The starting design was a 113-residue nanobody that sat against a strand and the adjoining loop of the endoribonuclease YbeY from Gemmatimonadota. All structures and outcomes described here were computational predictions, and none was tested experimentally.

Target sequence: MLMGVARRVLAWERAPAGSRVEITLLSAAAMRRLNRRATGRRGLTDVIAYALPQPDGRLVGDVYICPAAAARVARNGVGMNEELMRLAVHGTLHVLGYDHPESARRTRSAMWRLQERYVQRLVRSRR

Starting binder sequence: QVQLQESGGGLVQPGGSLRLSCAASGTDLSRHPMGWYRQAPGKERELVASINMIGATAYAESVEGRFTISRDNVKNTLYLQMNSLKPEDTAMYYCRDFYHGSWGQGTQVTVSS

Modelled complex:
């Protein structure tokens, strides 16, 4: 399911052929370890994304998602599947080089608007 | 300000080896992707090797098995070990900080018989 989400975002963004994003679900403990290793921070986070630039121009990266952290912040009325889908879209956009502020202004960023547009496309295609 | 300074280039015979260094300041190169590019005369710059913050690497097909990218986080320095050098490896070599988009001034590698 989530690998299909990443593939659709890559296609919508017209990523070069052979581009890929691997999605891995982590326990809270594993995510804390990864976050410390990757960022030096000790806390729990819901998603971490890494890009690895390719000499042939392909977009390659990894997205790590912690469902336990996602469950804590899932919005009222939004199912866990939609929230996981949102995180997969979010991480894939980071691999593609999009960024956003870390503050409350995040939800007004261009990346957030694009993310939500893609999430809505995915939700509609499942109806 | 990010500053990148390449060194280690020179003249070498085919089959020889060189190690390039890129000393970085104003950035922690262990926290984001870094890469080595090269530019031969009349050609575009091409990415030959990259490394990300968790140590994953990628190589151009033309250098895979011969070049090794690495970094020393204590010295904040990126390396390119180049073995089995060929005349077609002749180029100006640049390191790049993908997060800031910064370039060094380059170091010349010349492989000639």
């Amino acid at each position: 399911m989530l690998m299909g989400v990443a593939r659709r975002v890559l296609a919508w963004e017209r990523a070069p052929a052979g581009s890929r994003v691997e999605i891995t679900l982590l326990s809270a403990a594993a995510m804390r370890r990864l976050n410390r290793r990757a960022t030096g921070r000790r806390g729990l986070t819901d998603v971490i994304a890494y890009a690895l630039p390719q000499p042939d121009g392909r977009l390659v990266g990894d997205v790590y998602i912690c469902p336990a952290a996602a469950a804590r912040v899932a919005r009222n009325g939004v199912g866990m599947n939609e929230e996981l889908m949102r995180l997969a879209v979010h991480g894939t956009l980071h691999v593609l080089g999009y960024d956003h502020p870390e503050s409350a202004r995040r939800t007004r960023s261009a990346m957030w608007r694009l993310q939500e547009r893609y999430v809505q496309r995915l939700v509609r295609s499942r109806r | 300000q990010v500053q990148l300074q390449e060194s280690g280039g020179g003249l070498v015979q085919p089959g020889g080896s060189l190690r390039l260094s890129c000393a970085a300041s104003g950035t922690d190169l262990s926290r984001h992707p870094m890469g080595w590019y090269r530019q031969a005369p009349g050609k575009e710059r091409e990415l030959v090797a990259s490394i990300n913050m968790i140590g994953a690497t990628a190589y151009a097909e033309s250098v895979e098995g011969r070049f090794t990218i690495s970094r020393d986080n204590v010295k904040n320095t990126l390396y390119l070990q180049m073995n089995s050098l060929k005349p077609e490896d002749t180029a100006m070599y640049y390191c790049r900080d993908f997060y800031h988009g910064s370039w060094g001034q380059g170091t010349q590698v010349t492989v000639s018989s």

Residues are numbered sequentially along each chain, without an antibody numbering scheme. The initial interface was largely nonpolar. In the binder's CDR2, Met53 and Ile54 rested on target Tyr50, while Asn52 and Ala58 met target Leu52. Binder Pro33 (CDR1), Ser50 (CDR2) and Phe98 (CDR3) gathered around target Pro53, with Ser50 hydrogen bonding to its backbone. From the framework, Leu47 lay along target Pro53 to Pro55, and Ala60 touched target Pro55.

## Variant 1: F98Y

In terms of predicted binding, F98Y was an improvement over the starting design and became the running best. In CDR3, Phe98 had touched only target Pro53. Tyrosine kept that contact, reached target Ala51 and Gly97, and hydrogen bonded to the backbone of Val95 and Gly97. Its hydroxyl probably anchored the ring to this second segment of the target. Binder Asn52 also gained a hydrogen bond to the backbone of target Ala51.

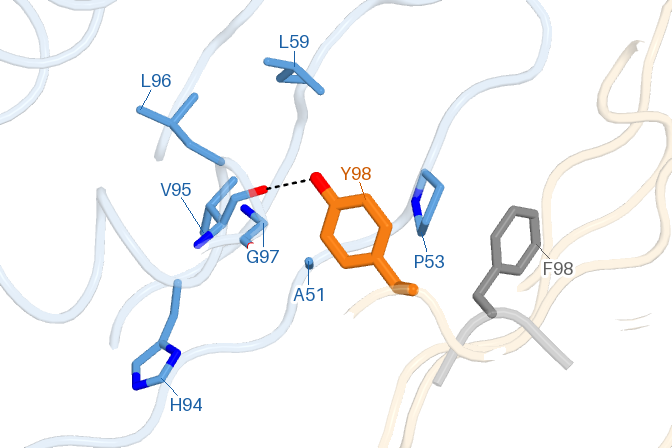
F98Y, with the old side chain in gray, the new one in orange, and target residues including Pro53, Val95 and Gly97 in blue. Here and below, any dashes link polar atoms that lie close in one sampled model; the discussion ignores those that don't recur across predictions.

## Variant 2: S30R/Y98F

The S30R/Y98F variant's predicted affinity was lower than that of the running best. Neither serine nor arginine at CDR1 position 30 engaged the target consistently. Restoring Phe98 removed both hydrogen bonds to the target backbone and left only the Pro53 contact, making the missing hydroxyl the likelier cause.

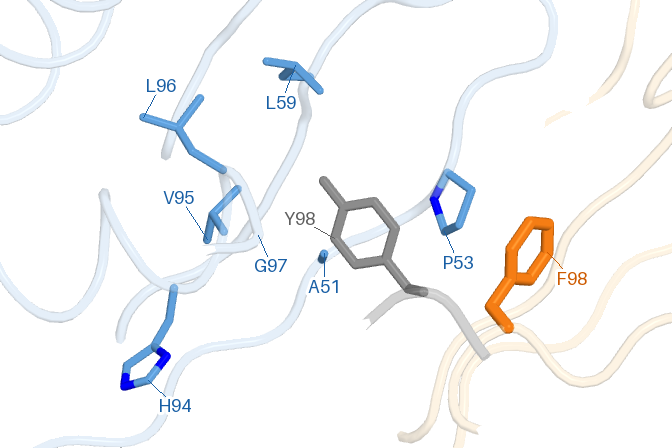
Y98F beside target Ala51, Pro53, Val95 and Gly97.

## Variant 3: R31I/Y98F

Binding was modelled for R31I/Y98F, which hurt it. In CDR1, Arg31 had lain near the like-charged target Arg41, whereas isoleucine nestled against target Leu34, Arg37 and Ala38. The pose shifted and binder Asp28 formed a salt bridge with target Arg37. These gains apparently could not offset losing the tyrosine's hydrogen bonds and the hold of binder Pro33 and Ser50 on target Pro53.

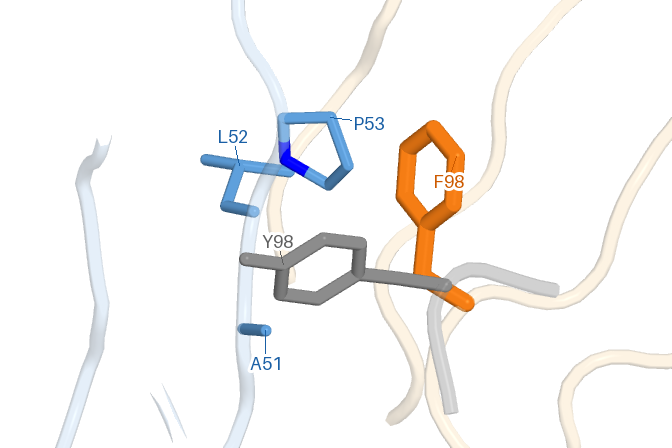
Y98F near target Ala51, Leu52 and Pro53, with the old binder laid onto the new pose.

## Variant 4: S50T/T57I

The CDR2 replacements S50T/T57I strengthened predicted binding and were carried forward. Thr50 exchanged serine's hydrogen bond to target Pro53 for contact with target Leu52, which its extra methyl group may suit. Binder position 57 only grazed that leucine before and after, while Arg31 gained contact with target Thr39. Neither replacement was tested alone, so neither could be given the credit.

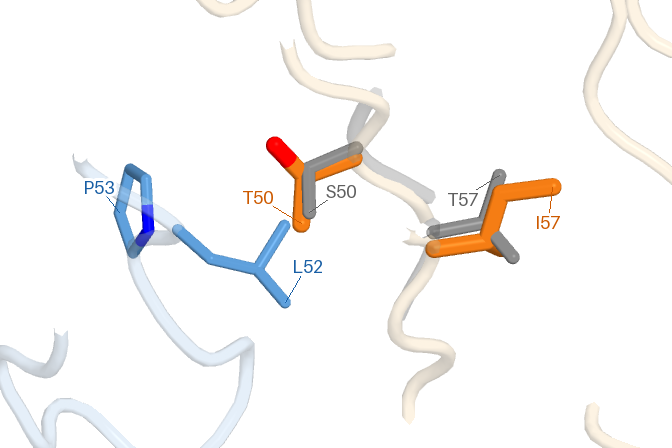
S50T/T57I beside target Leu52 and Pro53.

## Variant 5: Y98S/Y99S

For predicted binding, Y98S/Y99S was a large step backward from the running best. Binder Tyr99 had hydrogen bonded to the backbone of target His94 and lain against the target's His94, Gly97, Tyr98 and Asp99. Neither serine kept a stable contact. Although serine retains a hydroxyl, it presumably lacked the reach and packing surface of the two CDR3 rings.

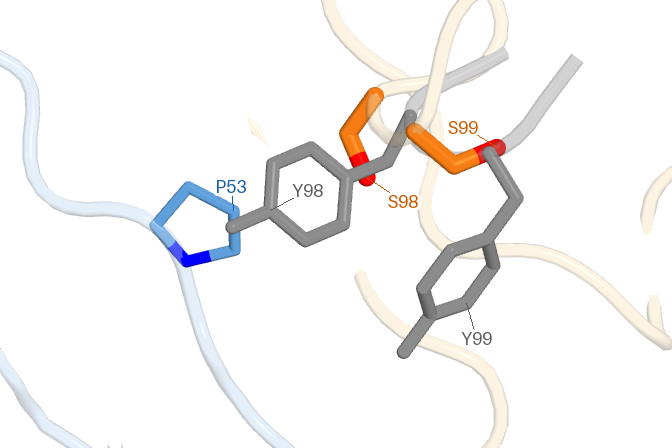
Y98S/Y99S near target Pro53, with the old binder laid onto the new pose.

## Variant 6: N52I/A56P

The computed affinity of N52I/A56P was far lower than that of the running best. Both original CDR2 residues had touched target Leu52, and Asn52 had hydrogen bonded to the backbone of target Ala51. The variant could not be placed reliably. Isoleucine's lack of a polar group or proline's constraint on the loop may have been responsible.

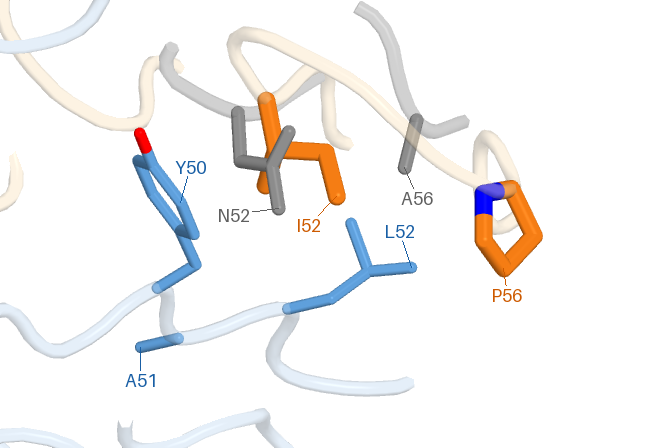
N52I/A56P laid onto the earlier pose, beside target Tyr50, Ala51 and Leu52.

## Variant 7: R31E/Y98D

Binding was computed for R31E/Y98D, which hurt it severely. No dependable pose emerged. Binder Arg31 had hydrogen bonded to the backbone of target Thr39, and glutamate reversed its charge. Aspartate at position 98 put a short, charged group where an aromatic ring had met nonpolar side chains and backbone, probably a poor match.

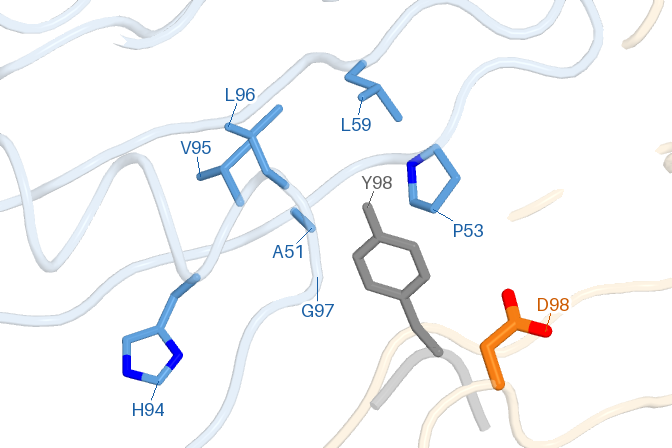
Y98D with target Ala51, Pro53, Val95 and Gly97.

## Variant 8: N52V/A58M

In CDR2, N52V/A58M greatly weakened predicted binding and left the binder's placement uncertain. Valine lacked the amide with which Asn52 could bond to the target backbone. Binder Ala58 had only brushed target Leu52, Gln54 and Pro55, and methionine may have been too bulky there, although the two effects could not be separated.

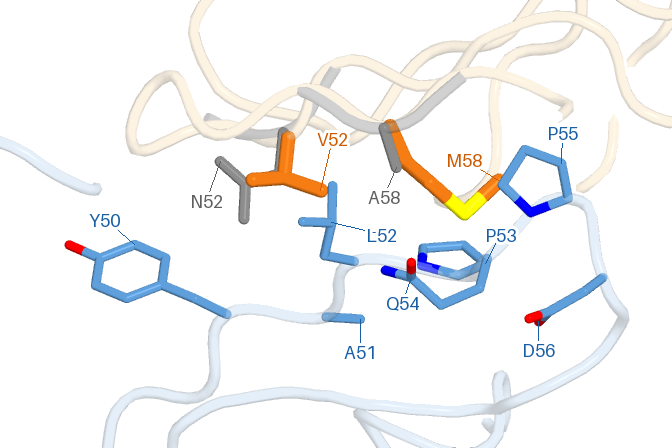
N52V/A58M laid onto the earlier pose, along target Tyr50 to Asp56.

## Variant 9: R31K/N52D

In terms of modelled binding, R31K/N52D was a major setback from the running best. Conservative as both replacements looked, they gave no trustworthy pose. The original residues had hydrogen bonded to the backbone of target Thr39 and Ala51, respectively. Lysine keeps arginine's charge but changes its bonding geometry, and aspartate keeps asparagine's shape but lacks its hydrogen bond donor, so both links may have suffered.

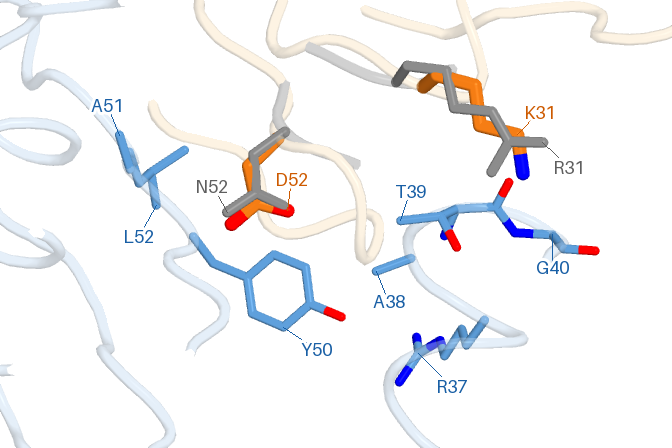
R31K/N52D laid onto the earlier pose, near target Thr39, Ala51 and Leu52.

## Variant 10: Y98R/H100F

The Y98R/H100F variant's expected affinity was far below that of the running best. The binder adopted a different pose, with Arg98 forming a salt bridge to target Asp62 and hydrogen bonds to target Arg20 and Thr24. CDR3 position 100 made only glancing contact with either side chain. The new polar contacts apparently did not compensate for abandoning the tyrosine's site.

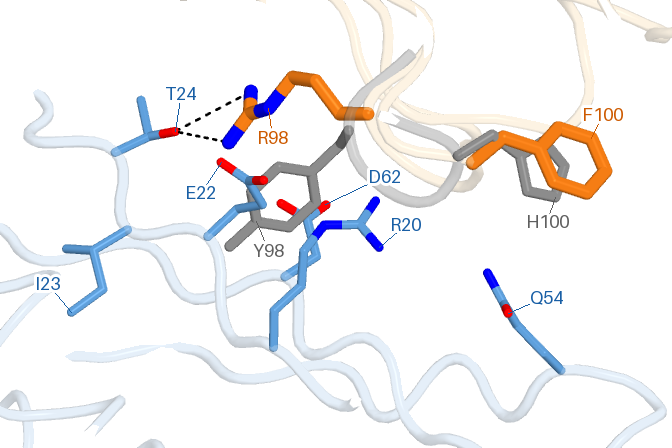
Y98R/H100F near target Arg20, Thr24 and Asp62, with the old binder laid onto the new pose.

## Variant 11: I54P

Binding was modelled for I54P, which neither helped nor hurt it appreciably, and the running best was retained. Proline rested on target Tyr50 as isoleucine had, and binder Met53 gained contacts with target Arg37 and Ala38. This CDR2 position seemed to accept either nonpolar shape.

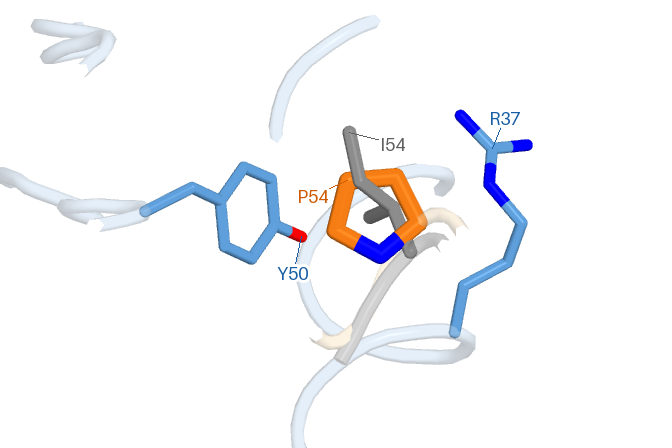
I54P beside target Arg37 and Tyr50.

## Variant 12: N52D

On its own, N52D weakened predicted binding. The CDR2 residue left target Ala51 and Leu52 and, in a different pose, formed a salt bridge with target Arg20. This suggested that the original site favored a neutral amide able to donate a hydrogen bond. The loss was milder than with R31K/N52D, implying that the lysine had added to that decline.

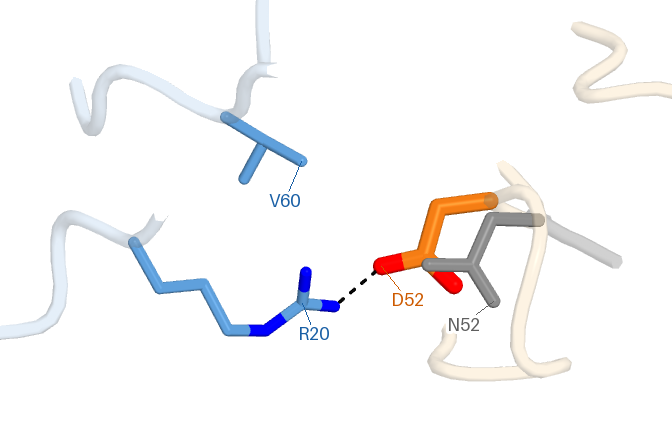
N52D near target Arg20 and Val60, with the old binder laid onto the new pose.

## Variant 13: M53E/I54P

For predicted binding, M53E/I54P was an improvement, and it became the running best. Both CDR2 positions still lay against target Tyr50, and binder Leu47 regained contact with target Pro53. Since I54P alone had been neutral, the gain probably came from glutamate, by itself or together with proline. Its charge might suit the nearby target Arg37, but no salt bridge appeared, and the contacts did not clearly explain the gain.

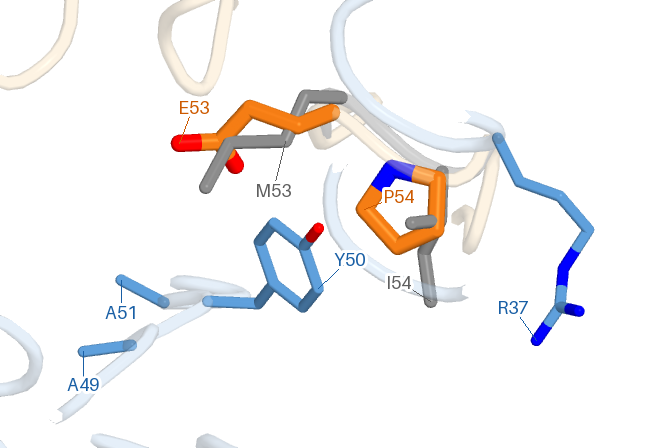
M53E/I54P with target Arg37, Ala49, Tyr50 and Ala51.

## Variant 14: P33A/M34T

The computed affinity of P33A/M34T was about the same as that of the running best, and the pair was not kept. In CDR1, Pro33 had rested on target Ala51, whereas alanine only skimmed target Ala51 and Pro53. Position 34 had no lasting target contact as either methionine or threonine.

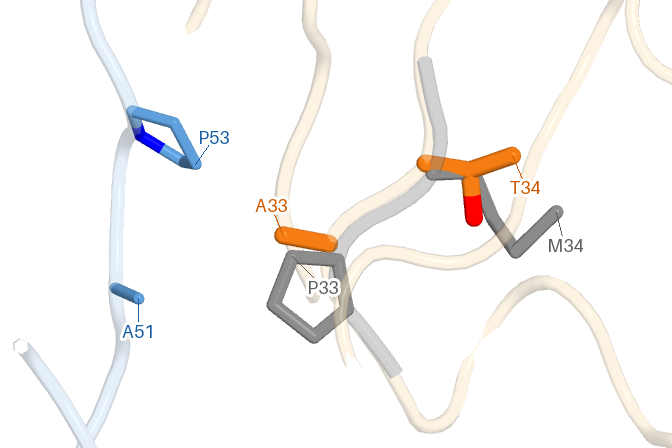
P33A/M34T near target Ala51 and Pro53.

## Variant 15: R31G/P54T

Binding was computed for R31G/P54T, which hurt it greatly. In a shifted pose, Gly31 bonded through its backbone to target Tyr50, giving up target Thr39, while Thr54 left Tyr50 and scarcely reached target Tyr64. Binder Asn52 also lost its hydrogen bond to target Ala51. Introducing glycine and removing proline may have loosened CDR1 and CDR2 together.

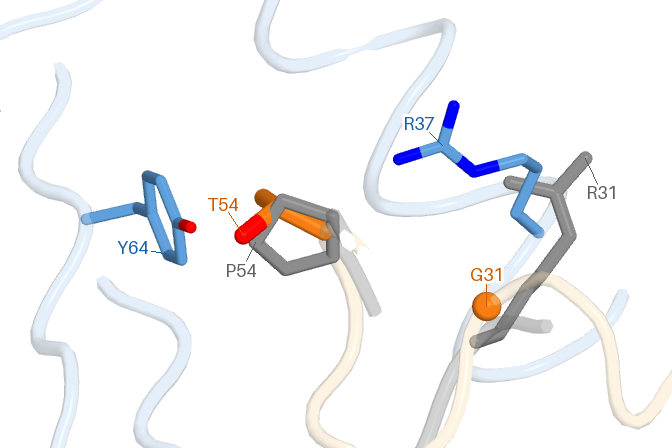
R31G/P54T near target Arg37 and Tyr64, with the old binder laid onto the new pose.

## Variant 16: R31E/N52P

The replacements R31E/N52P sharply weakened predicted binding, and no reliable pose was found. They removed the residues that had bonded to the backbone of target Thr39 and Ala51. Charge reversal in CDR1 and a rigid residue with no hydrogen bond donor in CDR2 were both plausible causes.

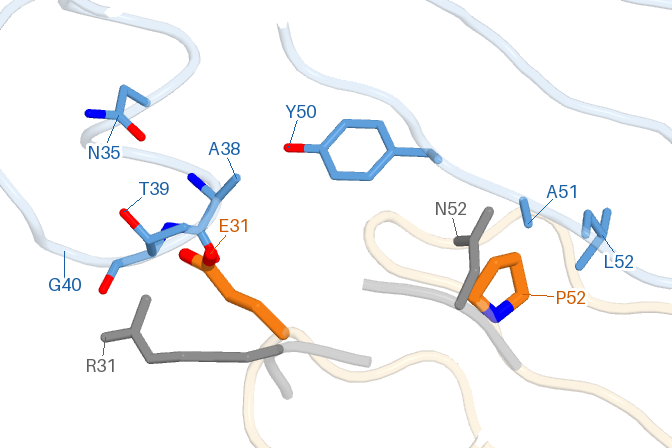
R31E/N52P laid onto the earlier pose, near target Thr39, Ala51 and Leu52.

## Variant 17: P33A

In terms of modelled binding, P33A alone was a step backward from the running best. Alanine lost the contact with target Ala51, as did binder Tyr98. The hydrogen bonds from binder Arg31 to target Thr39 and from binder Tyr98 to target Val95 also disappeared. Proline may have helped seat these residues, but the neutral P33A/M34T result suggested that its importance depended on position 34, for reasons the contacts did not reveal.

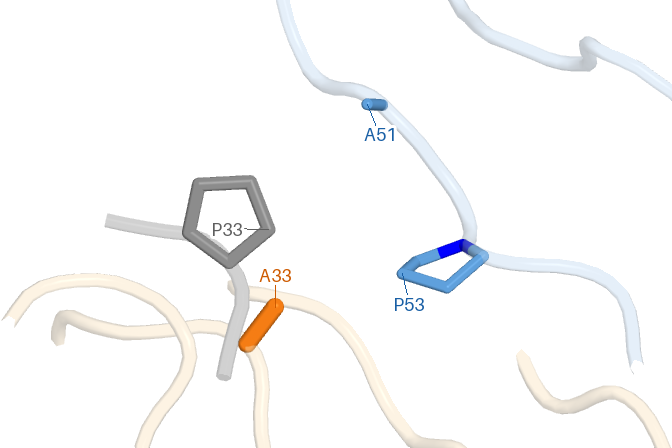
P33A beside target Ala51 and Pro53.

## Variant 18: Y99S

The Y99S variant's predicted affinity was lower than that of the running best. Serine kept none of this CDR3 tyrosine's contacts with target His94 and Gly97 to Asp99. The binder's neighboring Tyr98 also lost its contact with target Ala51 and its bond to target Val95, suggesting that Tyr99 both engaged the target and steadied its neighbor.

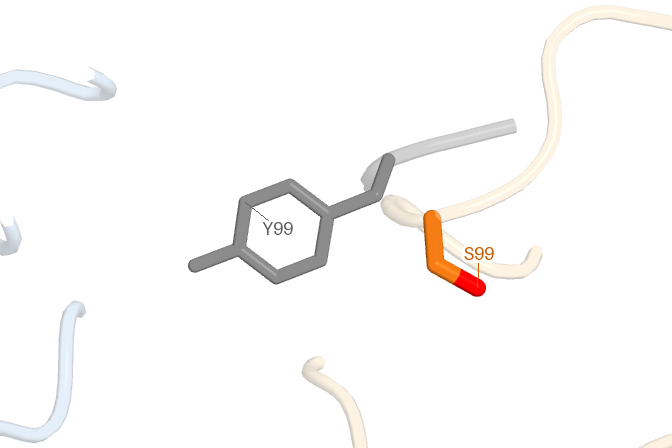
Y99S, with the old binder laid onto the new pose and no target residue close enough to be drawn.

## Variant 19: P54A

Binding was modelled for P54A, which left it essentially unchanged, so proline was retained. Alanine touched target Tyr50 just as proline and isoleucine had. The rigid ring therefore seemed dispensable at this CDR2 position, consistent with Glu53 having driven the earlier gain.

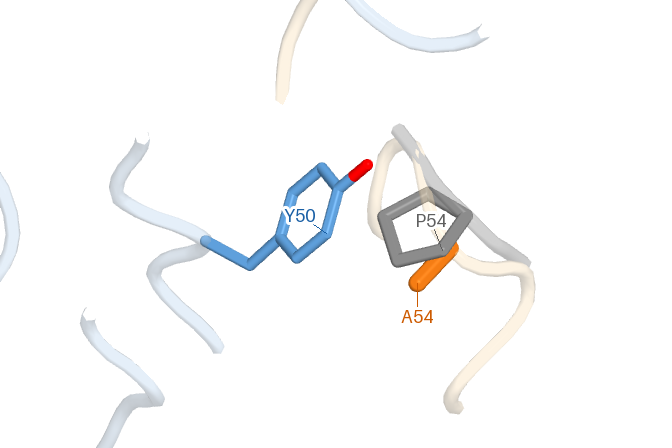
P54A beside target Tyr50.

## The final design

The best design overall was variant 13, which carried S50T/M53E/I54P/T57I/F98Y relative to the start. Its predicted binding was far better than that of the starting design, and its interface was modelled with confidence.

Final binder sequence: QVQLQESGGGLVQPGGSLRLSCAASGTDLSRHPMGWYRQAPGKERELVATINEPGAIAYAESVEGRFTISRDNVKNTLYLQMNSLKPEDTAMYYCRDYYHGSWGQGTQVTVSS

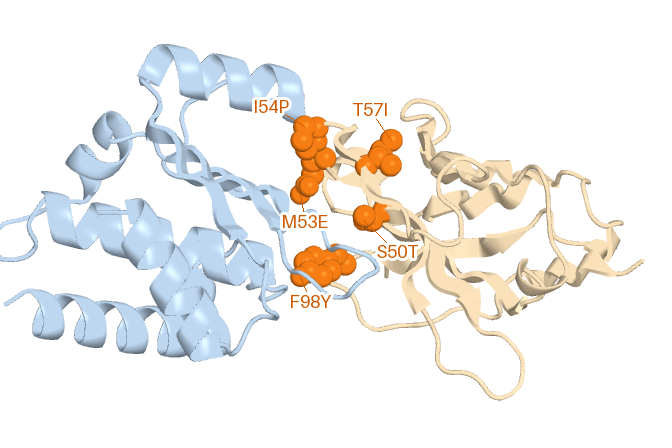
The final complex, with the target in pale blue, the binder in pale orange, and side chains that differ from the start as orange spheres.

## What the target wants from a binder

The predictions favored a binder that covered target Tyr50 to Pro55 and hydrogen bonded to exposed backbone. In CDR3 this meant two tyrosines: one at position 98, joining target Ala51 and Pro53 to the backbone of Val95 through Gly97, and one at position 99, reaching target His94. In CDR2 it meant the neutral amide of Asn52, bonded to target Ala51. In CDR1, Arg31 against target Thr39 and Pro33 against target Ala51 were best retained, although Arg31 was never replaced alone.

Around these anchors, the predictions favored binder Glu53 on target Tyr50 and the pairing of Thr50 with Ile57, while position 54 tolerated isoleucine, proline or alanine. They disfavored removing the hydroxyl at binder position 98, shrinking either CDR3 tyrosine, and placing a charge at 52 or 98. Variants with a nonpolar residue at 52 also fared poorly, as did those that gained salt bridges at the cost of the established pose.